A binder for this site on a DUF1737 domain-containing protein from Pseudomonadota faced a mixed chemical problem. The site's β-strands and neighbouring loops set aromatic and aliphatic side chains among polar groups, which are costly to strip of water unless they gain new partners.

Target sequence: MKLYRLLTGPDDAAFCARVEGLLNRGWQLHGSPSITNVDGRGYVAQAIVMEKAGPYPGFQPSSEIEPD

Starting design, an 85-residue helical minibinder: MSLKEREIVELVITELSRELKKAKNLTLADVMMGTLPEVRRLLEENPTADAALAIMESFADNMADEPEFQRAHKAATDEIRRIAQ

The predicted pose of the binder on its target:
């Protein structure tokens, strides 16, 4: 099964570091990011997925989930 | 795709779109709305109740400060489970 998380936040270095950390823990990007402009600043959403053996364990923060 | 699987896909996309349009946090809702085409594609490739629930819970987590979204999310997840039996 696939786990899904939608990461959202300002388009800044902290958001990039958050995404990078999750990629290094076994999450994969799904699709291109979505972005909106708020007074010249970007606000982004990025979907990430992880393949795991079932069943779905219920919601847990993406940082607490380990790959198989 | 089975009839139940298509019903799940359409329920997820319709419910998320409708509730995001009513959200108070317009910035967050706008960016989350932009993800729906990819959500549909992902779910159509794996149209299970578990995948749909994972998506719904992730959106609800992002909308934690929106009580009306939380109520609609609960109703939609109940319906997803009912469809899947």
């Amino acid at each position: 099964m696939k786990l899904y998380r939608l990461l959202t936040g300002p388009d800044d270095a902290a958001f990039c570091a958050r995404v990078e950390g999750l990629l290094n823990r076994g999450w994969q990007l799904h699709g291109s990011p979505s972005i909106t402009n708020v007074d010249g600043r970007g606000y982004v959403a990025q979907a990430i997925v992880m393949e795991k053996a079932g069943p779905y364990p219920g919601f847990q923060p993406s940082s607490e989930i380990e790959p198989d | 795709m089975s009839l139940k699987e298509r019903e799940i896909v359409e329920l997820v996309i319709t419910e998320l779109s409708r509730e995001l349009k009513k959200a108070k946090n317009l910035t967050l809702a706008d960016v989350m709305m932009g993800t729906l085409p990819e959500v549909r594609r992902l779910l159509e490739e794996n149209p299970t109740a578990d995948a749909a629930l994972a998506i719904m819970e992730s959106f609800a987590d992002n909308m934690a400060d929106e009580p009306e979204f939380q109520r609609a999310h609960k109703a939609a997840t109940d319906e997803i489970r009912r469809i899947a039996q």

The binder met the target through its second and third helices. Each trial made one or more swaps in the incumbent, the best design so far, and was compared with it. All structures and binding effects were computed and would need experimental confirmation.

Trial 1 made I55M in helix 3, where binder Ile55 rested against target Tyr4. Predicted binding worsened, and the starting design was kept. Methionine still reached Tyr4, but binder Glu38 lost its backbone hydrogen bond to target His30, suggesting that the longer, flexible chain altered how the helices sat.

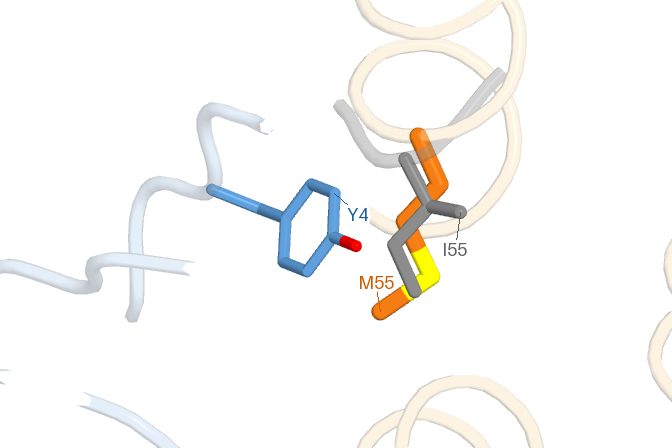
I55M beside target Tyr4, with the old side chain gray, the new one orange and target residues blue. Each close-up shows one of several predicted models, with close polar atoms joined by dashes; the description keeps to bonds found in a majority of the models.

Trial 2 made A54S+N62A in helix 3. Binder Ala54 touched target Tyr56, while binder Asn62 hydrogen-bonded to the target's Thr8 and Leu6 backbone. The pair was expected to strengthen the complex greatly and became the incumbent. Ser54 kept the Tyr56 contact and hydrogen-bonded to the target's Arg5 and Tyr4 backbone, whereas Ala62 made no lasting contact. Binder Asn46 also gained target Lys2, and binder Asp50 gained target Met1 and a bond to the Tyr56 backbone. The new hydroxyl plausibly helped, although this trial could not separate the swaps.

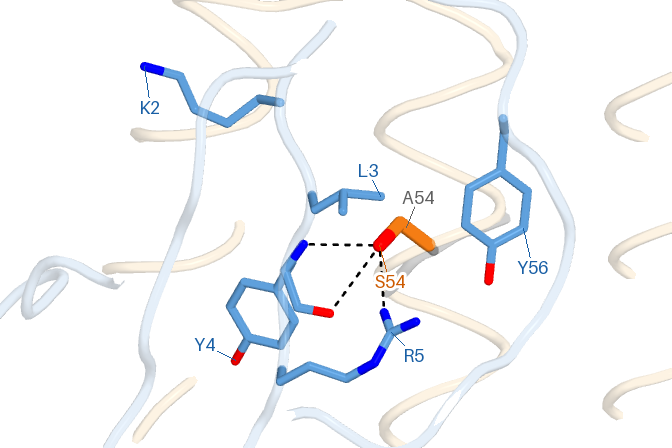
A54S among target Lys2, Leu3, Tyr4, Arg5 and Tyr56.

Trial 3 made V31N in helix 2. Binder Val31 nestled among target Ile35, Thr36, Tyr43, Val44 and Ala45 and made a backbone hydrogen bond to target Ser34. In the model, the mutant looked like a large step backward and was dropped. It could not be placed reliably, probably because a polar amide suited this largely nonpolar patch poorly.

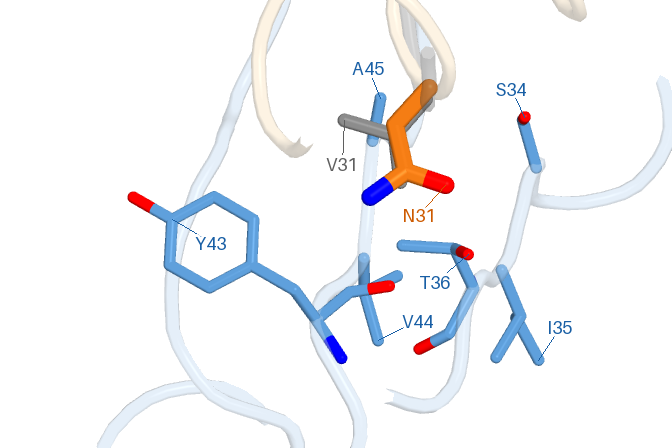
V31N overlaid on the earlier design's pose, with target Ser34, Ile35, Thr36, Tyr43, Val44 and Ala45.

Trial 4 made D30R in helix 2, where binder Asp30 hydrogen-bonded to target Thr36. With this swap, computed binding stayed about level, and the incumbent stood. Arginine lay against Thr36 instead, suggesting that neither the bond nor the negative charge was essential.

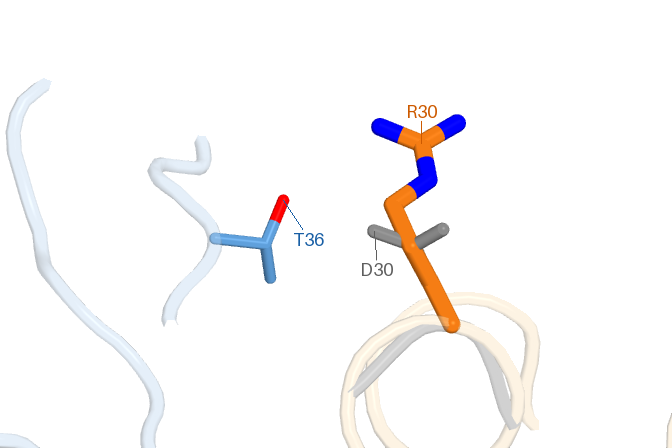
D30R beside target Thr36.

Trial 5 made A62N, at a binder alanine with no persistent target contact. In predicted binding, the variant was improved, and it became the incumbent. Asn62 again bonded to the target's Thr8 and Leu6 backbone, as suits an amide that both donates and accepts hydrogen bonds. Only A54S now differed from the start, so the serine accounted for the earlier gain.

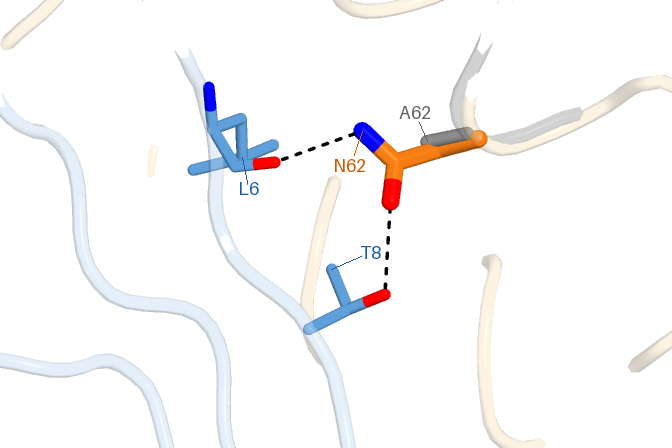
A62N beside target Leu6 and Thr8.

Trial 6 made G34L+D61W. Binder Gly34 in helix 2 grazed target Ser34, and binder Asp61 in helix 3 touched target Phe59. Modelled binding worsened sharply, and neither swap was kept. Leucine met Ser34 and tryptophan covered target Phe59 and Pro61, but binder Val31 lost its backbone bond, and contacts with target Gly31 and Lys2 disappeared. Bulk at either position may have shifted the binder.

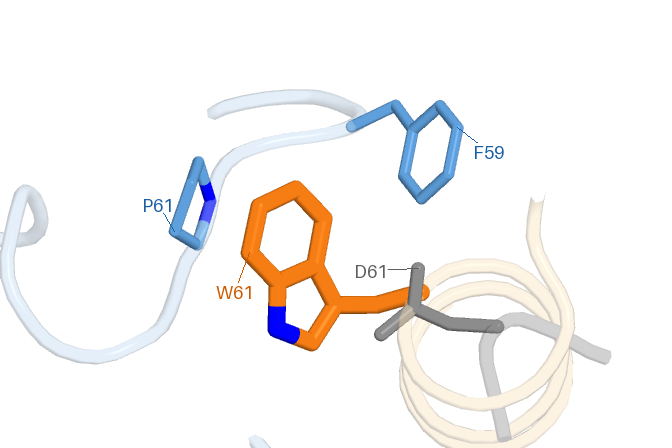
D61W beside target Phe59 and Pro61.

Trial 7 made L53T+F59M in helix 3. Binder Leu53 touched target Tyr56, and the binder's own Phe59 lay against target Tyr4 and Leu6. The pair was expected to leave the complex about as stable and was not adopted. Both replacements kept those partners, suggesting some tolerance for smaller side chains, although binder Leu42 and Asn46 lost target Lys2, and Leu42 also lost target Val49.

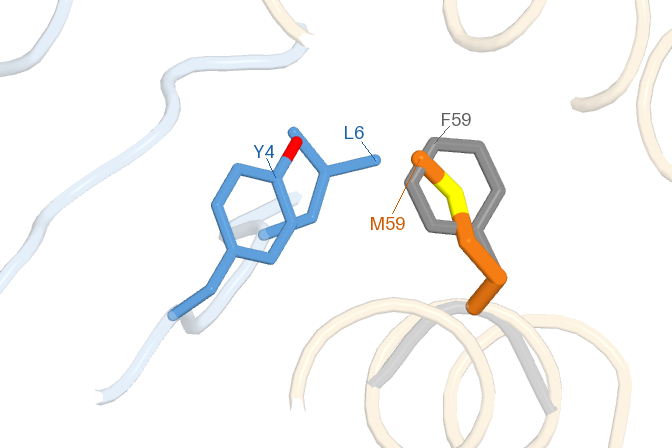
Binder swap F59M beside target Tyr4 and Leu6.

Trial 8 made D61L, where binder Asp61 touched target Phe59. The mutant looked like a step backward in the prediction and was set aside. Leucine met the same ring, so the contacts did not explain the loss; the position may have been exposed enough to prefer a polar group.

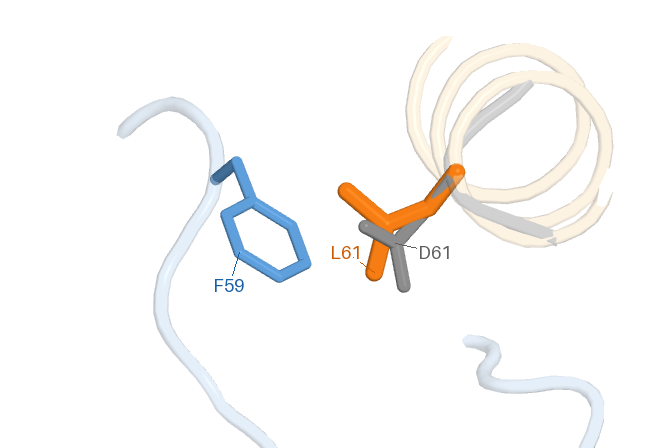
D61L beside target Phe59.

Trial 9 made M32Y+L53Y. Binder Met32 in helix 2 rested on target Leu6, and binder Leu53 on target Tyr56. With these swaps, predicted binding fell steeply, and the incumbent stayed. No dependable arrangement emerged. A rigid ring may have crowded the space that flexible methionine filled, but either tyrosine could have been responsible.

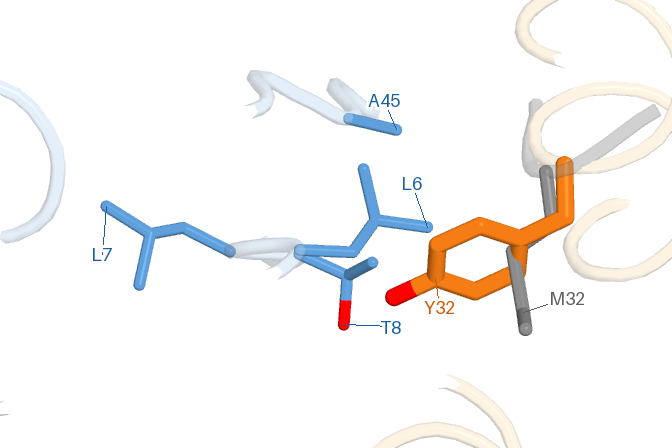
M32Y overlaid on the earlier design's pose, with target Leu6, Leu7, Thr8 and Ala45.

Trial 10 made A51K in helix 3, where binder Ala51 only brushed target Lys2. In computed binding, the variant was impaired, and it was discarded. Lysine skimmed target Met1 and Lys2. Binder Leu42 and Asn46 lost Lys2, and Leu42 lost target Val49, though packing on target Ser34 and Thr8 was gained. Repulsion between the lysines was a plausible cause.

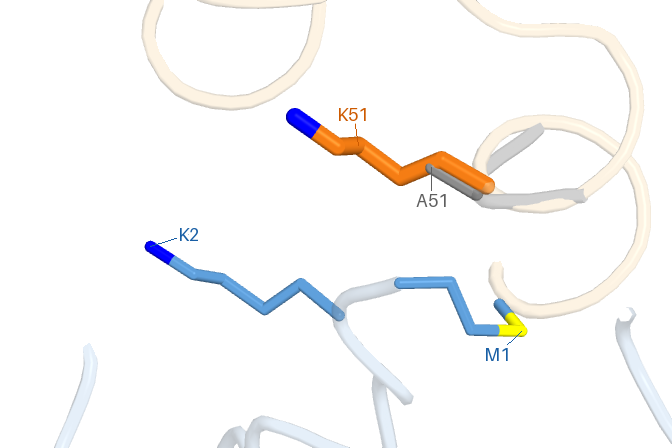
A51K beside target Met1 and Lys2.

Trial 11 made E38I in helix 2. Binder Glu38 made a backbone hydrogen bond to target His30, touched target Gly31 and bonded to the backbone of target Ser32. Predicted binding worsened greatly, and the swap was rejected. The model gave no trustworthy placement. A branched hydrocarbon side chain, unable to hydrogen-bond, probably matched this polar loop badly.

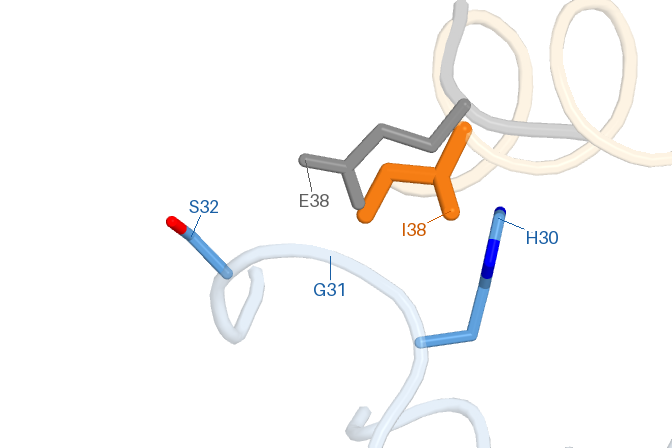
E38I overlaid on the earlier design's pose, with target His30, Gly31 and Ser32.

Trial 12 made V31W+L42I in helix 2. Binder Val31 occupied the patch around target Ile35 and Tyr43, while binder Leu42 touched target Lys2, Tyr4, His30 and Val49. The modelled mutant looked like a major setback and was not retained. Its position on the target was uncertain. Tryptophan may have overfilled the valine's space, although isoleucine's different branching could also have contributed.

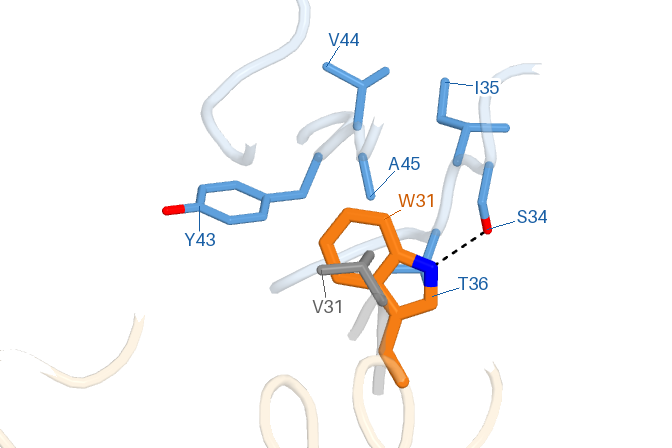
V31W among target Ser34, Ile35, Thr36, Tyr43, Val44 and Ala45.

Trial 13 made E38N+D61E, at binder residues touching the target's His30–Ser32 loop and Phe59, respectively. With both swaps, expected binding hardly moved, and the incumbent remained. Asn38 kept only the backbone bond to His30, and Glu61 still met target Phe59. Polarity may have mattered more than exact length at both positions.

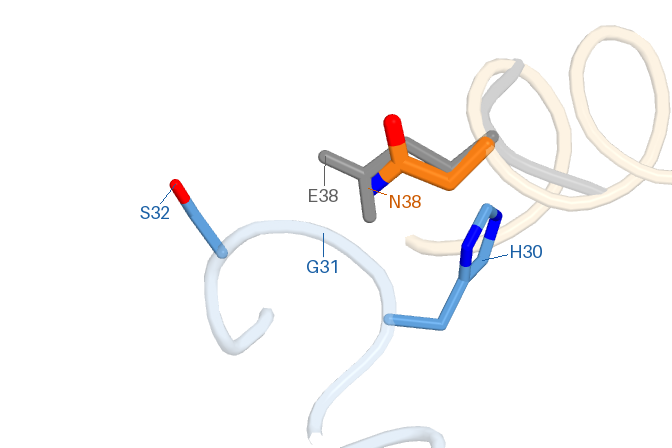
E38N beside target His30, Gly31 and Ser32.

Trial 14 made E57D in helix 3. Binder Glu57 lay against target Tyr56 and Phe59, hydrogen-bonding to the former and to the backbone of the latter. The variant's predicted binding was improved, and it became the incumbent. Aspartate kept all but the backbone bond, so the contacts did not explain the gain. A shorter chain may have given up less freedom on binding.

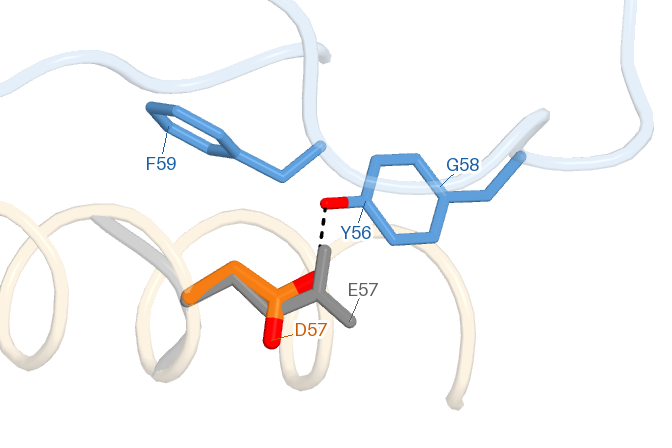
E57D beside target Tyr56, Gly58 and Phe59.

Trial 15 made L28K in helix 2, where binder Leu28 touched target Thr8. The swap was expected to leave the complex's strength essentially unchanged and was not carried forward. Lysine leaned on target Tyr43 instead, and binder Leu42 lost target Val49. Lysine's methylene groups perhaps supplied comparable packing.

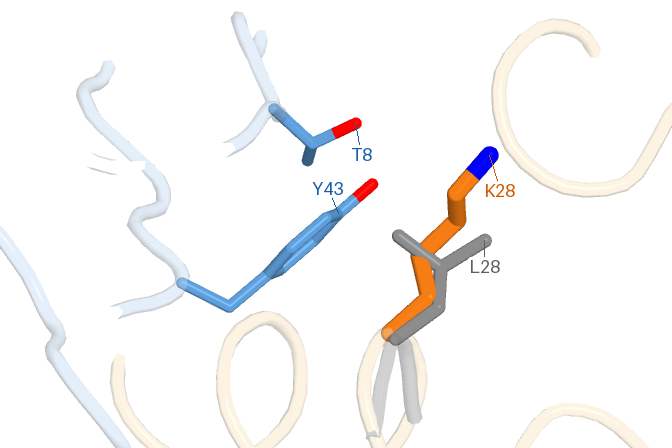
L28K beside target Thr8 and Tyr43.

Trial 16 made L28M+E38Q. Binder Leu28 touched target Thr8, while binder Glu38 met target Gly31 and made its backbone bond to target His30. The mutant looked about neutral in the prediction, and the incumbent stood. Methionine reached target Thr8 and Tyr43, and glutamine kept Gly31 but traded the His30 bond for one to the target's Ser32 backbone. Both swaps probably preserved enough of the original chemistry.

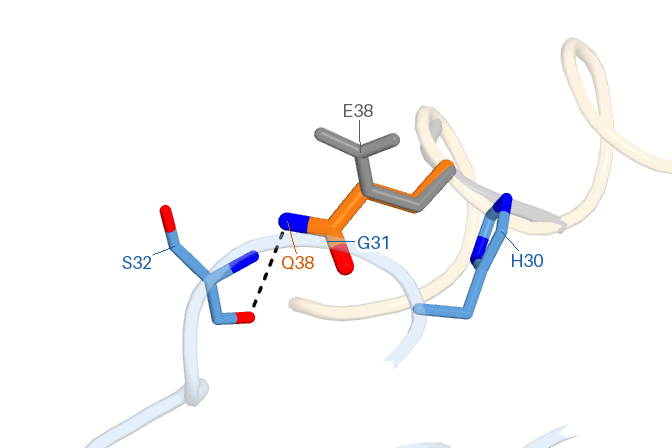
E38Q beside target His30, Gly31 and Ser32.

The best design overall carried A54S+E57D. Its interface was modelled with confidence, and it was predicted to bind far better than the start.

Final sequence: MSLKEREIVELVITELSRELKKAKNLTLADVMMGTLPEVRRLLEENPTADAALSIMDSFADNMADEPEFQRAHKAATDEIRRIAQ

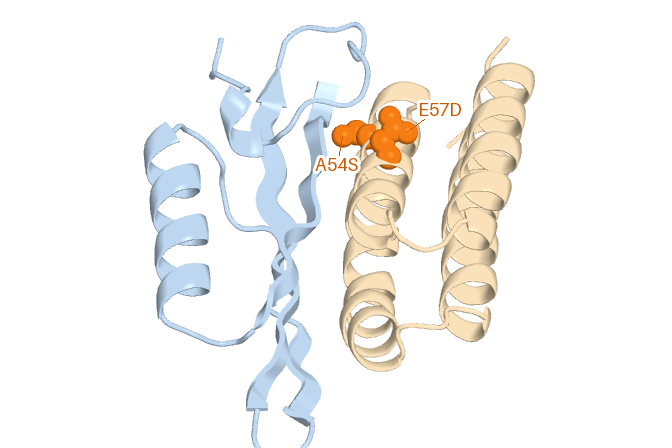
The final complex, with the target pale blue, the binder pale orange and side chains that differ from the start as orange spheres.

On binder helix 3, the predictions favored compact polar side chains with hydrogen-bonding partners: Ser54 for the target's Arg5 and Tyr4 backbone, Asn62 for its Thr8 and Leu6 backbone, and Asp57 for its Tyr56. Binder Ser58, never varied, also bonded to the Leu6 backbone. For nonpolar packing, they favored binder Val31 in the patch around target Ile35 and Tyr43 and binder Ile55 against target Tyr4, with binder Met32 and Leu42 retained but never tested alone. Binder positions 38 and 61 fared best when polar, while 28 and 30 tolerated change. The predictions argued against asparagine at binder position 31, hydrophobic residues at 38 or 61, lysine at 51 and, on the evidence of paired swaps only, added bulk along the contact face of helix 2.